# Reading an antibody interface on a 4Fe-4S ferredoxin

The target, a 4Fe-4S ferredoxin from Bacillota: MVGHSELKDRSEATTSTADQDQRFSVERWATARGSWTLFPELCKGCGLCIERCPVDVIKWSPELGAYGTNRVTVKAEGCITCKICAYYCPDAAISVTVR

The starting antibody Fv: VH: QVQLKQSDAELVKPGASVKISCKASGYLFFDRQKHWVKQKPEQGLDWIGYIVPLLGYIKYNEKFKDKVTLTADKSSSTASMHLNSLTSEDSAVYFCKRKKTTQFYWGQGTTLTVSS VL: DILMTQSHKFMSTSVGDRVSITCKASQDIEGDIAWYQQKPGRSPKVLIYSASKRYTGVPDRFTGSGSGTDFTLTISNVQSEDLTDYFCQQYDYQTQTFGVGTKLELK

Here is the predicted structure of the unmutated complex.
């Protein structure tokens, strides 16, 4: 039996790629049933994911996005891994995985 | 115009069950949380729980999970709360409410009186 | 459970005064707090959401402030219709909890 701990802290969300491709960074949170992942360089701050989240766990981040616009973040503790936010994101900035 | 209309006041005997309904109009019913709140005089407001009709997802306040069952009927845009095994402690005004980002809509309230 | 504590159940004020009602959360809720006004026999009416944003139609004399755990609703130039009940509510996560309320009275 293998138990493991997923990312539980936003400060640990940078499972980064090579530094030479500075467009590709990842912020990943563990949820009860999987993970919620943001690609901050893709998020343009449209807010659709906030509007559509059925459990209201997606919020504006205090940090700005790569383009100086708003970006989103998640309260992963309450995420039910329904994938609705990923479905509606026009910029494919959100990925939701069920384990 | 968003509107939440609740069922009429109820006067019931101890031990009975009751259903309080909340009909929504003016928005898409199925993709929003429908919350329920209990208000007794002097004791303030107690959050009961919510249902997300689209997903059938329900979250209860542990305090109420053995007293209350939440349901939703998408075709009639109606959320319902079933209270069982009524006692005088269940006498209160019950509100349904919708919360989504910047929208805070409350039903008019349904008064439940459990008469011994 | 996140407890929302309003330290004063009653506060006395006069028309024209400035009054501040406080609410303390038992843990950090960032700014996910709403303030309500409720008159007897009526549904709660939201005044402030997101700690400091006035809801549509709410007069400028109502302001909200604070973040984290300590929040304040301030009523400047109190009017006679403002002498009623006020309470806070957290909505930071999937749950909601309410303060017990503060009744604003003439004195």
């Amino acid at each position: 039996m293998v138990g493991h701990s997923e990312l539980k802290d936003r400060s640990e969300a940078t499972t980064s790629t090579a530094d030479q491709d500075q467009r590709f960074s990842v912020e990943r949170w563990a949820t009860a049933r999987g993970s919620w992942t943001l690609f901050p360089e893709l998020c343009k701050g449209c807010g659709l994911c906030i509007e559509r989240c059925p459990v209201d766990v997606i919020k504006w981040s205090p940090e700005l996005g790569a383009y100086g616009t708003n970006r989103v973040t998640v309260k992963a503790e309450g995420c039910i891994t329904c994938k609705i936010c990923a479905y509606y994101c026009p910029d494919a900035a959100i990925s939701v995985t069920v384990r | 115009q968003v509107q939440l209309k609740q069922s009429d006041a109820e006067l019931v005997k101890p031990g009975a069950s009751v259903k309080i309904s909340c009909k929504a109009s003016g928005y898409l019913f199925f993709d929003r949380q429908k919350h329920w709140v209990k208000q007794k005089p002097e004791q303030g407001l107690d959050w009961i729980g919510y249902i997300v009709p689209l997903l059938g997802y329900i979250k209860y306040n542990e305090k109420f999970k053995d007293k209350v069952t939440l349901t939703a009927d998408k075709s009639s845009s109606t959320a319902s709360m079933h209270l069982n095994s009524l006692t005088s402690e269940d006498s209160a005004v019950y509100f349904c409410k919708r919360k989504k980002t910047t929208q805070f809509y409350w039903g008019q309230g349904t008064t439940l009186t459990v008469s011994s | 459970d996140i407890l929302m504590t309003q330290s004063h159940k009653f506060m006395s004020t006069s028309v024209g005064d400035r009054v501040s009602i406080t609410c303390k959360a038992s843990q950090d809720i960032e700014g996910d707090i709403a303030w309500y006004q409720q008159k007897p026999g009526r549904s709660p009416k939201v005044l402030i959401y997101s700690a400091s944003k006035r809801y549509t139609g709410v007069p400028d004399r109502f302001t909200g402030s604070g973040s984290g755990t300590d929040f304040t609703l301030t009523i400047s130039n109190v009017q006679s219709e403002d002498l009623t009940d006020y309470f806070c509510q957290q909505y930071d996560y999937q749950t909601q909890t309410f303060g017990v309320g503060t009744k604003l009275e003439l004195k």

Binder residues carry HC (heavy chain) or LC (light chain), and unprefixed residues belong to the target. Numbering runs sequentially along each chain. Every structure and binding verdict here comes from computation, not experiment.

The site combines loops with nearby helical residues. At the start, HC Arg32 forms a salt bridge with Glu51, while HC Gln33 hydrogen-bonds to the Pro54 backbone and rests against Val55. HC Leu55 meets Cys82, and HC Tyr57 meets Ile80. LC Asp92 pairs with Lys75, LC Tyr93 lies against Lys75 and Glu77, and LC Gln94 touches Gly78.

Each variant is built on the running best and compared with it.

## Around Glu51, Ile80 and Lys75

What do HC K100D and HC T101V do in CDR-H3?

Prediction: the score hardly moves. Both original residues only graze Glu51. HC Val101 now rests against it and HC Asp100 has no stable partner. HC Leu55 picks up Ile84 while contacts with Val55 and Gly78 disappear, so gains and losses may cancel.

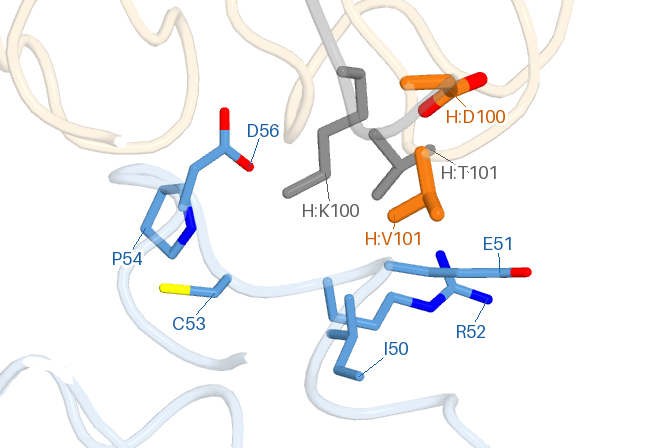
HC K100D and T101V near Glu51 and Asp56, with old side chains gray, new ones orange and target residues blue. Dashes in these pictures mark polar contacts in a single prediction; some don't hold up in repeat predictions, and the text doesn't count them.

How does HC R32E fare alongside HC Y57R?

Prediction: the variant is far less likely to bind, by the model. It has no reliable pose to inspect. Plausibly, an acid replacing the salt-bridge partner of Glu51 is repelled, and arginine suits greasy Ile80 less than an aromatic ring does.

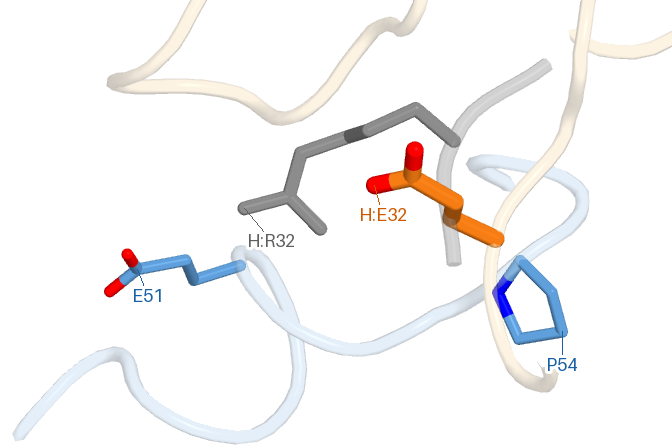
HC R32E with Glu51 and Pro54.

What about HC K99V with LC Y93H?

Prediction: the two designs score about level. HC Val99 skims Asp56 just as the lysine does. LC His93 gives up the tyrosine's contact with Lys75 but hydrogen-bonds to Glu77, apparently an even trade.

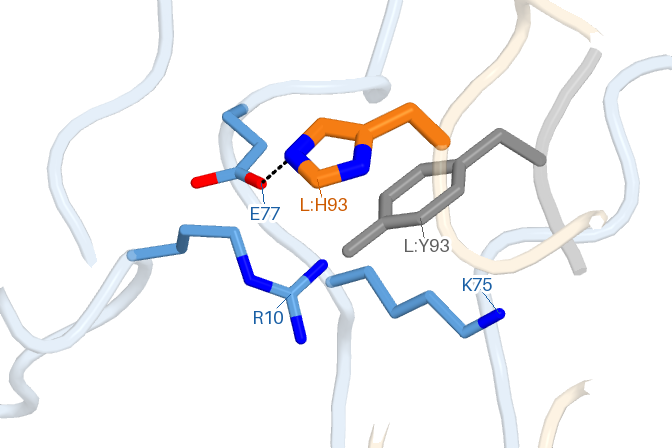
LC Y93H with Lys75 and Glu77.

What follows from two prolines, HC L55P and LC D92P?

Prediction: the variant underperforms in silico. The model cannot place it with confidence. The swaps remove the side chains meeting Cys82 and Lys75, and proline's rigid backbone could distort either loop.

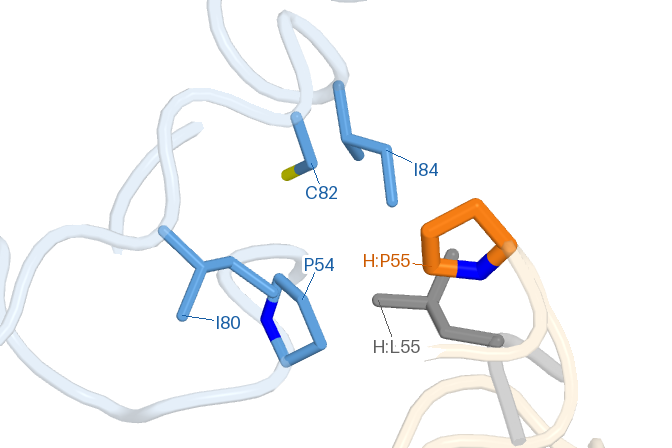
HC L55P with Pro54, Ile80, Cys82 and Ile84.

What if acids become amides, through LC D32Q and LC D92N?

Prediction: there is no real change. LC position 32 has no steady contact before or after, and LC Asn92 loses the Lys75 salt bridge. The pose shifts and HC Leu55 reaches Ile84. That bridge seems dispensable here.

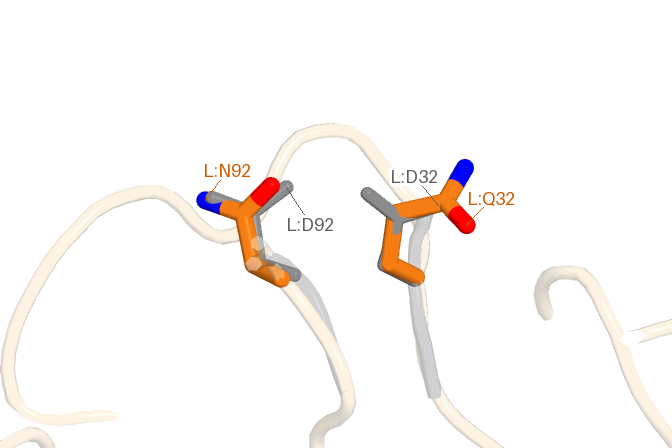
LC D92N and D32Q, with the old binder laid onto the new pose and no target residue near enough to draw.

How do HC R32K and HC Y50Q compare?

Prediction: the effect is about neutral. HC Lys32 moves the salt bridge from Glu51 to Asp56, bonds to the Glu51 and Cys53 backbones, and touches Pro54. HC position 50 stays marginal at Val55. The added contacts bring no evident reward.

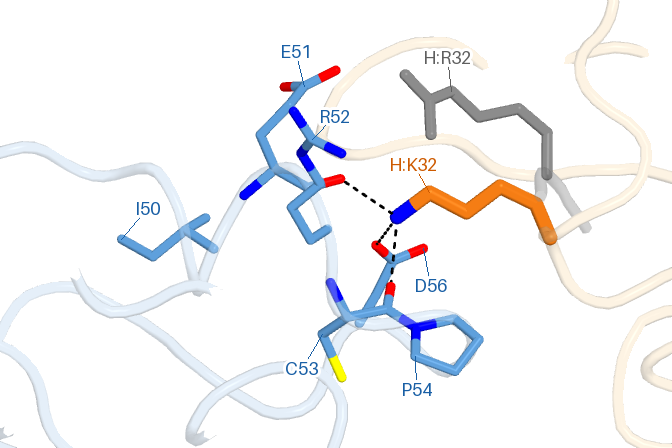
HC R32K with Glu51, Cys53, Pro54 and Asp56.

## The Glu77 side and Lys59

What comes of LC D32N with LC Y93P?

Prediction: the variant ties with the starting design, still the running best. LC Asn32 remains unengaged, and LC Pro93 only brushes Lys75 where tyrosine covers both Lys75 and Glu77. The ring appears optional at this stage.

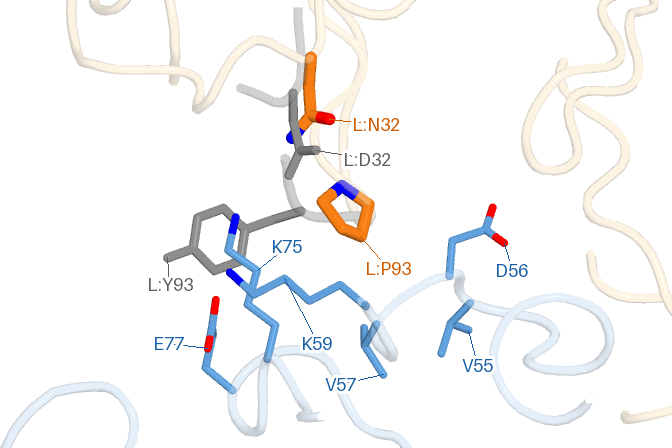
LC Y93P and D32N with Lys59, Lys75 and Glu77.

What happens with HC T101Q and LC Q94T?

Prediction: the variant is predicted to bind far better and becomes the running best. HC Gln101 lies against Ile50 and bonds to Asp56 through its backbone, where threonine hardly reaches the target. LC Thr94 exchanges the Gly78 contact for backbone and side-chain hydrogen bonds to Glu77.

Backbone bonds also appear from HC Gln33 to Pro54 and from LC Tyr91 to Lys75. Both chains seem better anchored, though neither swap can be credited alone.

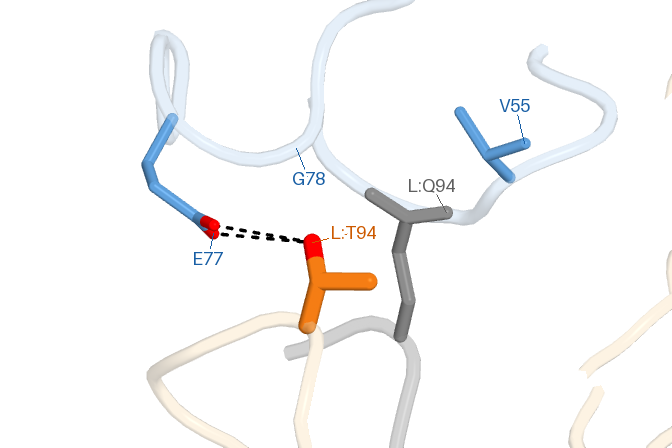
LC Q94T with Val55, Glu77 and Gly78.

Where do HC K100H and LC D92R lead?

Prediction: the effect is positive, and both swaps carry forward. HC His100 turns a glancing contact into a snug fit against Glu51, with a hydrogen bond to its backbone. LC Arg92 lies along Lys75, which the aspartate by now only skims. These gains apparently outweigh the arginine's proximity to positive Lys59 and the loss of HC Leu55's contact with Cys82.

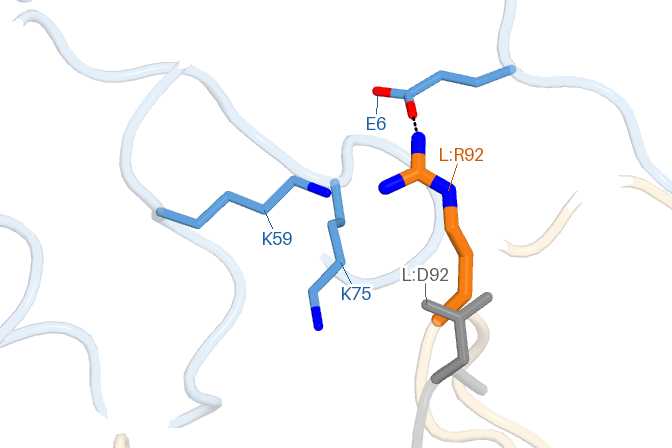
LC D92R with Lys59 and Lys75.

What is the effect of HC Y57R with LC D32S?

Prediction: the variant is far inferior by the score. HC Arg57 keeps the Ile80 contact and even bonds to its backbone. But LC Asp32 now forms salt bridges with Lys59 and Lys75, and serine loses them. That is a plausible cost, although HC Y57R also features in the earlier steep drop.

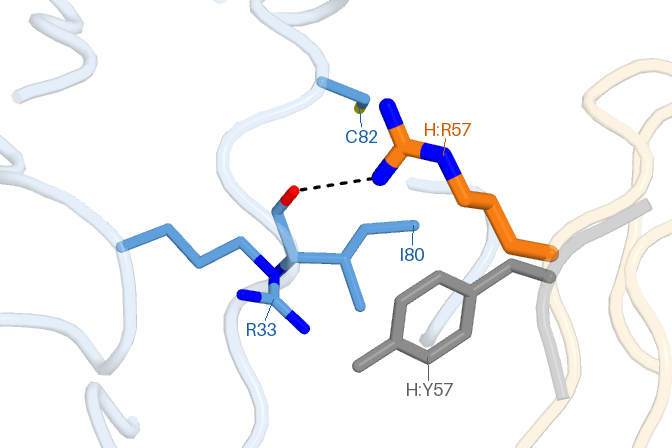
HC Y57R with Ile80 and Cys82.

And HC Y50K with LC Y93D?

Prediction: this pair is predicted to bind worse. HC Lys50 loosens the tyrosine's contact with Val55. LC Asp93 replaces a ring lying against His4 and Glu77 with a negative charge beside Glu77. Repulsion is a reasonable suspect, since histidine and proline are tolerated there.

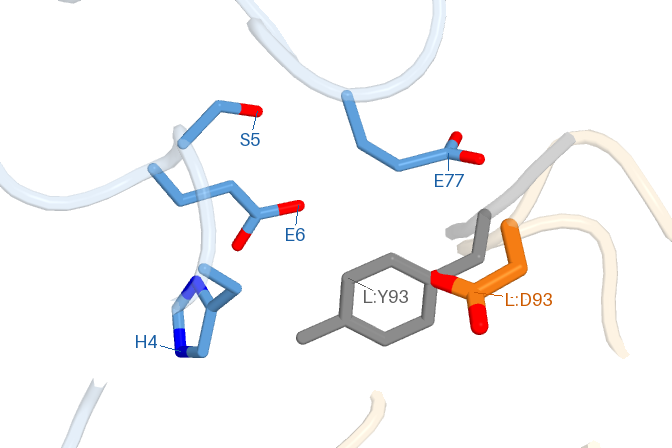
LC Y93D with His4 and Glu77.

## The Ile50 to Asp56 stretch and the lysine pair

What changes with HC Q101E and LC Y91F?

Prediction: very little, by the score. HC Glu101 keeps the Ile50 contact and the backbone bond to Asp56, and LC Phe91 keeps its backbone bond to Lys75. Main-chain bonds can survive such similarly shaped replacements. LC Asp32 loses its Lys75 bridge without obvious cost.

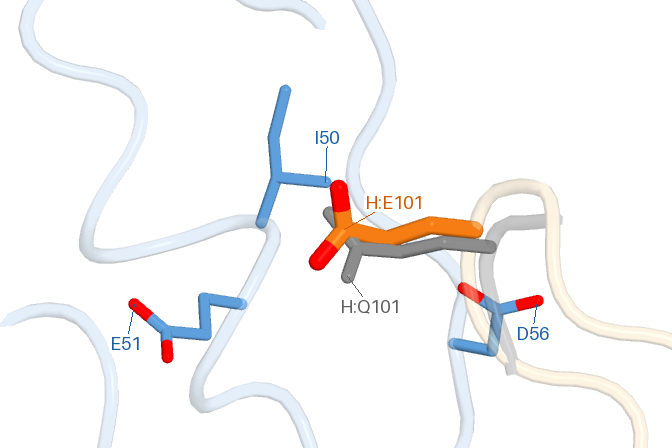
HC Q101E with Ile50, Glu51 and Asp56.

How does the model treat HC R32Y with HC Y50L?

Prediction: the variant outperforms the running best in silico and replaces it. HC Tyr32 keeps the arginine's bond to the Glu51 backbone and spreads its ring over Arg52, Cys53 and Pro54. HC Asp31 gains a salt bridge to Arg52, and HC Leu55 regains Cys82. HC Leu50 lets go of Val55, so the tyrosine's broad contact is the likelier, though unisolated, source of the gain.

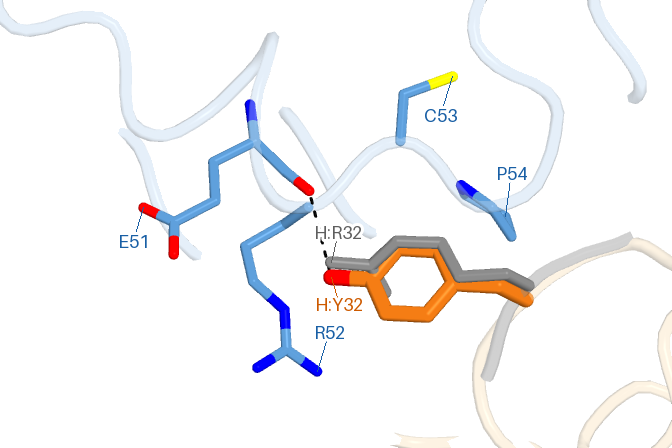
HC R32Y with Glu51, Arg52, Cys53 and Pro54.

What do LC E30D and LC R92Y bring?

Prediction: the result is essentially a draw. LC Asp30 preserves the Lys59 salt bridge and adds a backbone bond. LC Tyr92 still lies along Lys75 and removes the like charge near Lys59. The contacts look tidier and do not explain the flat result.

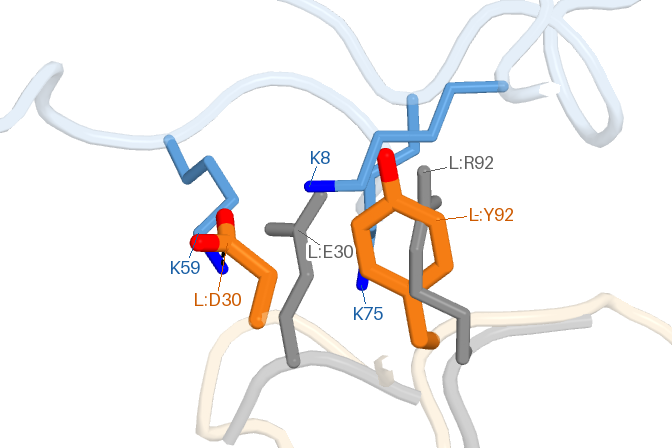
LC R92Y and E30D with Lys59 and Lys75.

What if LC E30D comes with HC Q33A?

Prediction: the effect is negative. HC Ala33 keeps the backbone bond to Pro54 but loses the glutamine's hydrogen bond and packing at Val55. LC Asp30 slips from Lys59, and the bonds from LC Tyr91 to Lys75 and LC Thr94 to Glu77 vanish. Since LC E30D is tolerated in the previous variant, the glutamine may be steadying the whole interface.

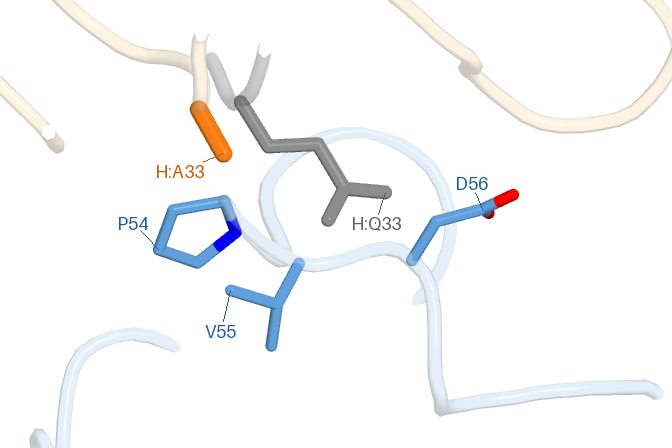
HC Q33A with Pro54, Val55 and Asp56.

And LC E30D with its neighbour LC G31D?

Prediction: the variant scores much like the running best. LC Asp30 keeps the Lys59 bridge and LC Asp31 adds another, while LC Asp32 loses Lys75. The extra acid seems merely to redistribute the pairing.

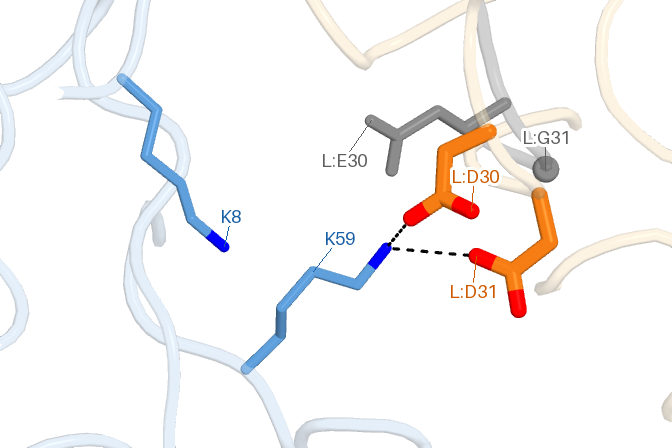
LC E30D and G31D with Lys8 and Lys59.

What do the hydrophobic swaps HC K99I and HC H100L do?

Prediction: the variant is less likely to bind, by the model. HC Lys99 now has a salt bridge to Asp56, which isoleucine cannot make. HC Leu100 loses the histidine's hold on Glu51. Both only skim Asp56, suggesting that this acidic patch prefers polar partners once engaged.

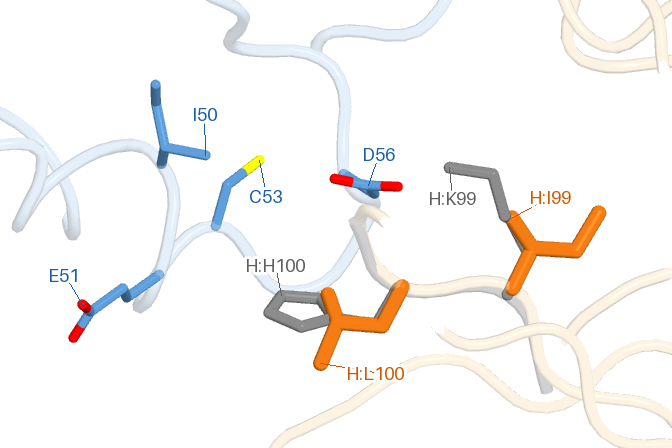
HC H100L and K99I with Glu51 and Asp56.

## The assembled interface

The best design carries HC R32Y, Y50L, K100H and T101Q with LC D92R and Q94T. It is predicted to bind far better than the start, with a confidently modelled interface.

Its sequence: VH: QVQLKQSDAELVKPGASVKISCKASGYLFFDYQKHWVKQKPEQGLDWIGLIVPLLGYIKYNEKFKDKVTLTADKSSSTASMHLNSLTSEDSAVYFCKRKHQTQFYWGQGTTLTVSS VL: DILMTQSHKFMSTSVGDRVSITCKASQDIEGDIAWYQQKPGRSPKVLIYSASKRYTGVPDRFTGSGSGTDFTLTISNVQSEDLTDYFCQQYRYTTQTFGVGTKLELK

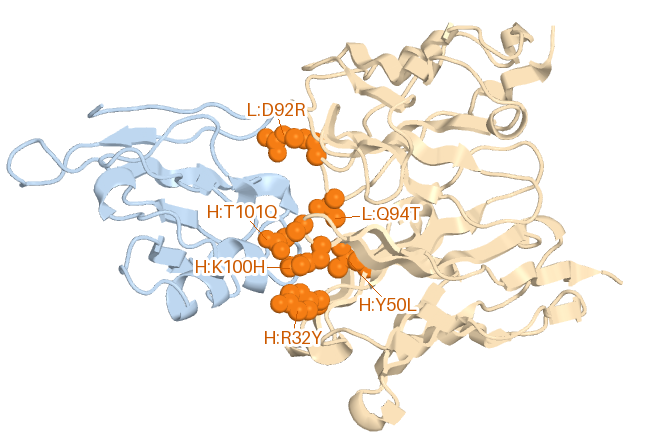
The final complex, with target pale blue, binder pale orange and side chains that differ from the start as orange spheres.

## What this ferredoxin wants

Because the swaps come in pairs, individual preferences are inferences. Along Ile50 to Asp56, the predictions favor an aromatic ring at HC 32, glutamine at HC 33, lysine at HC 99, histidine at HC 100, and glutamine or glutamate at HC 101. HC Asp31 pairs with Arg52, while HC Leu55 and HC Tyr57 cover Cys82, Ile84 and Ile80.

On the other side, they favor acids at LC 30 and LC 32 facing Lys59 and Lys75, arginine or tyrosine at LC 92, and threonine at LC 94 bonding to Glu77.

The predictions argue against acids at HC 32 or LC 93, arginine at HC 57, the proline pair at HC 55 and LC 92, and trimming HC Gln33. They also discourage stripping polar groups from LC 32, HC 99 and HC 100 once these have partners: a position that is indifferent in one design may matter in the next.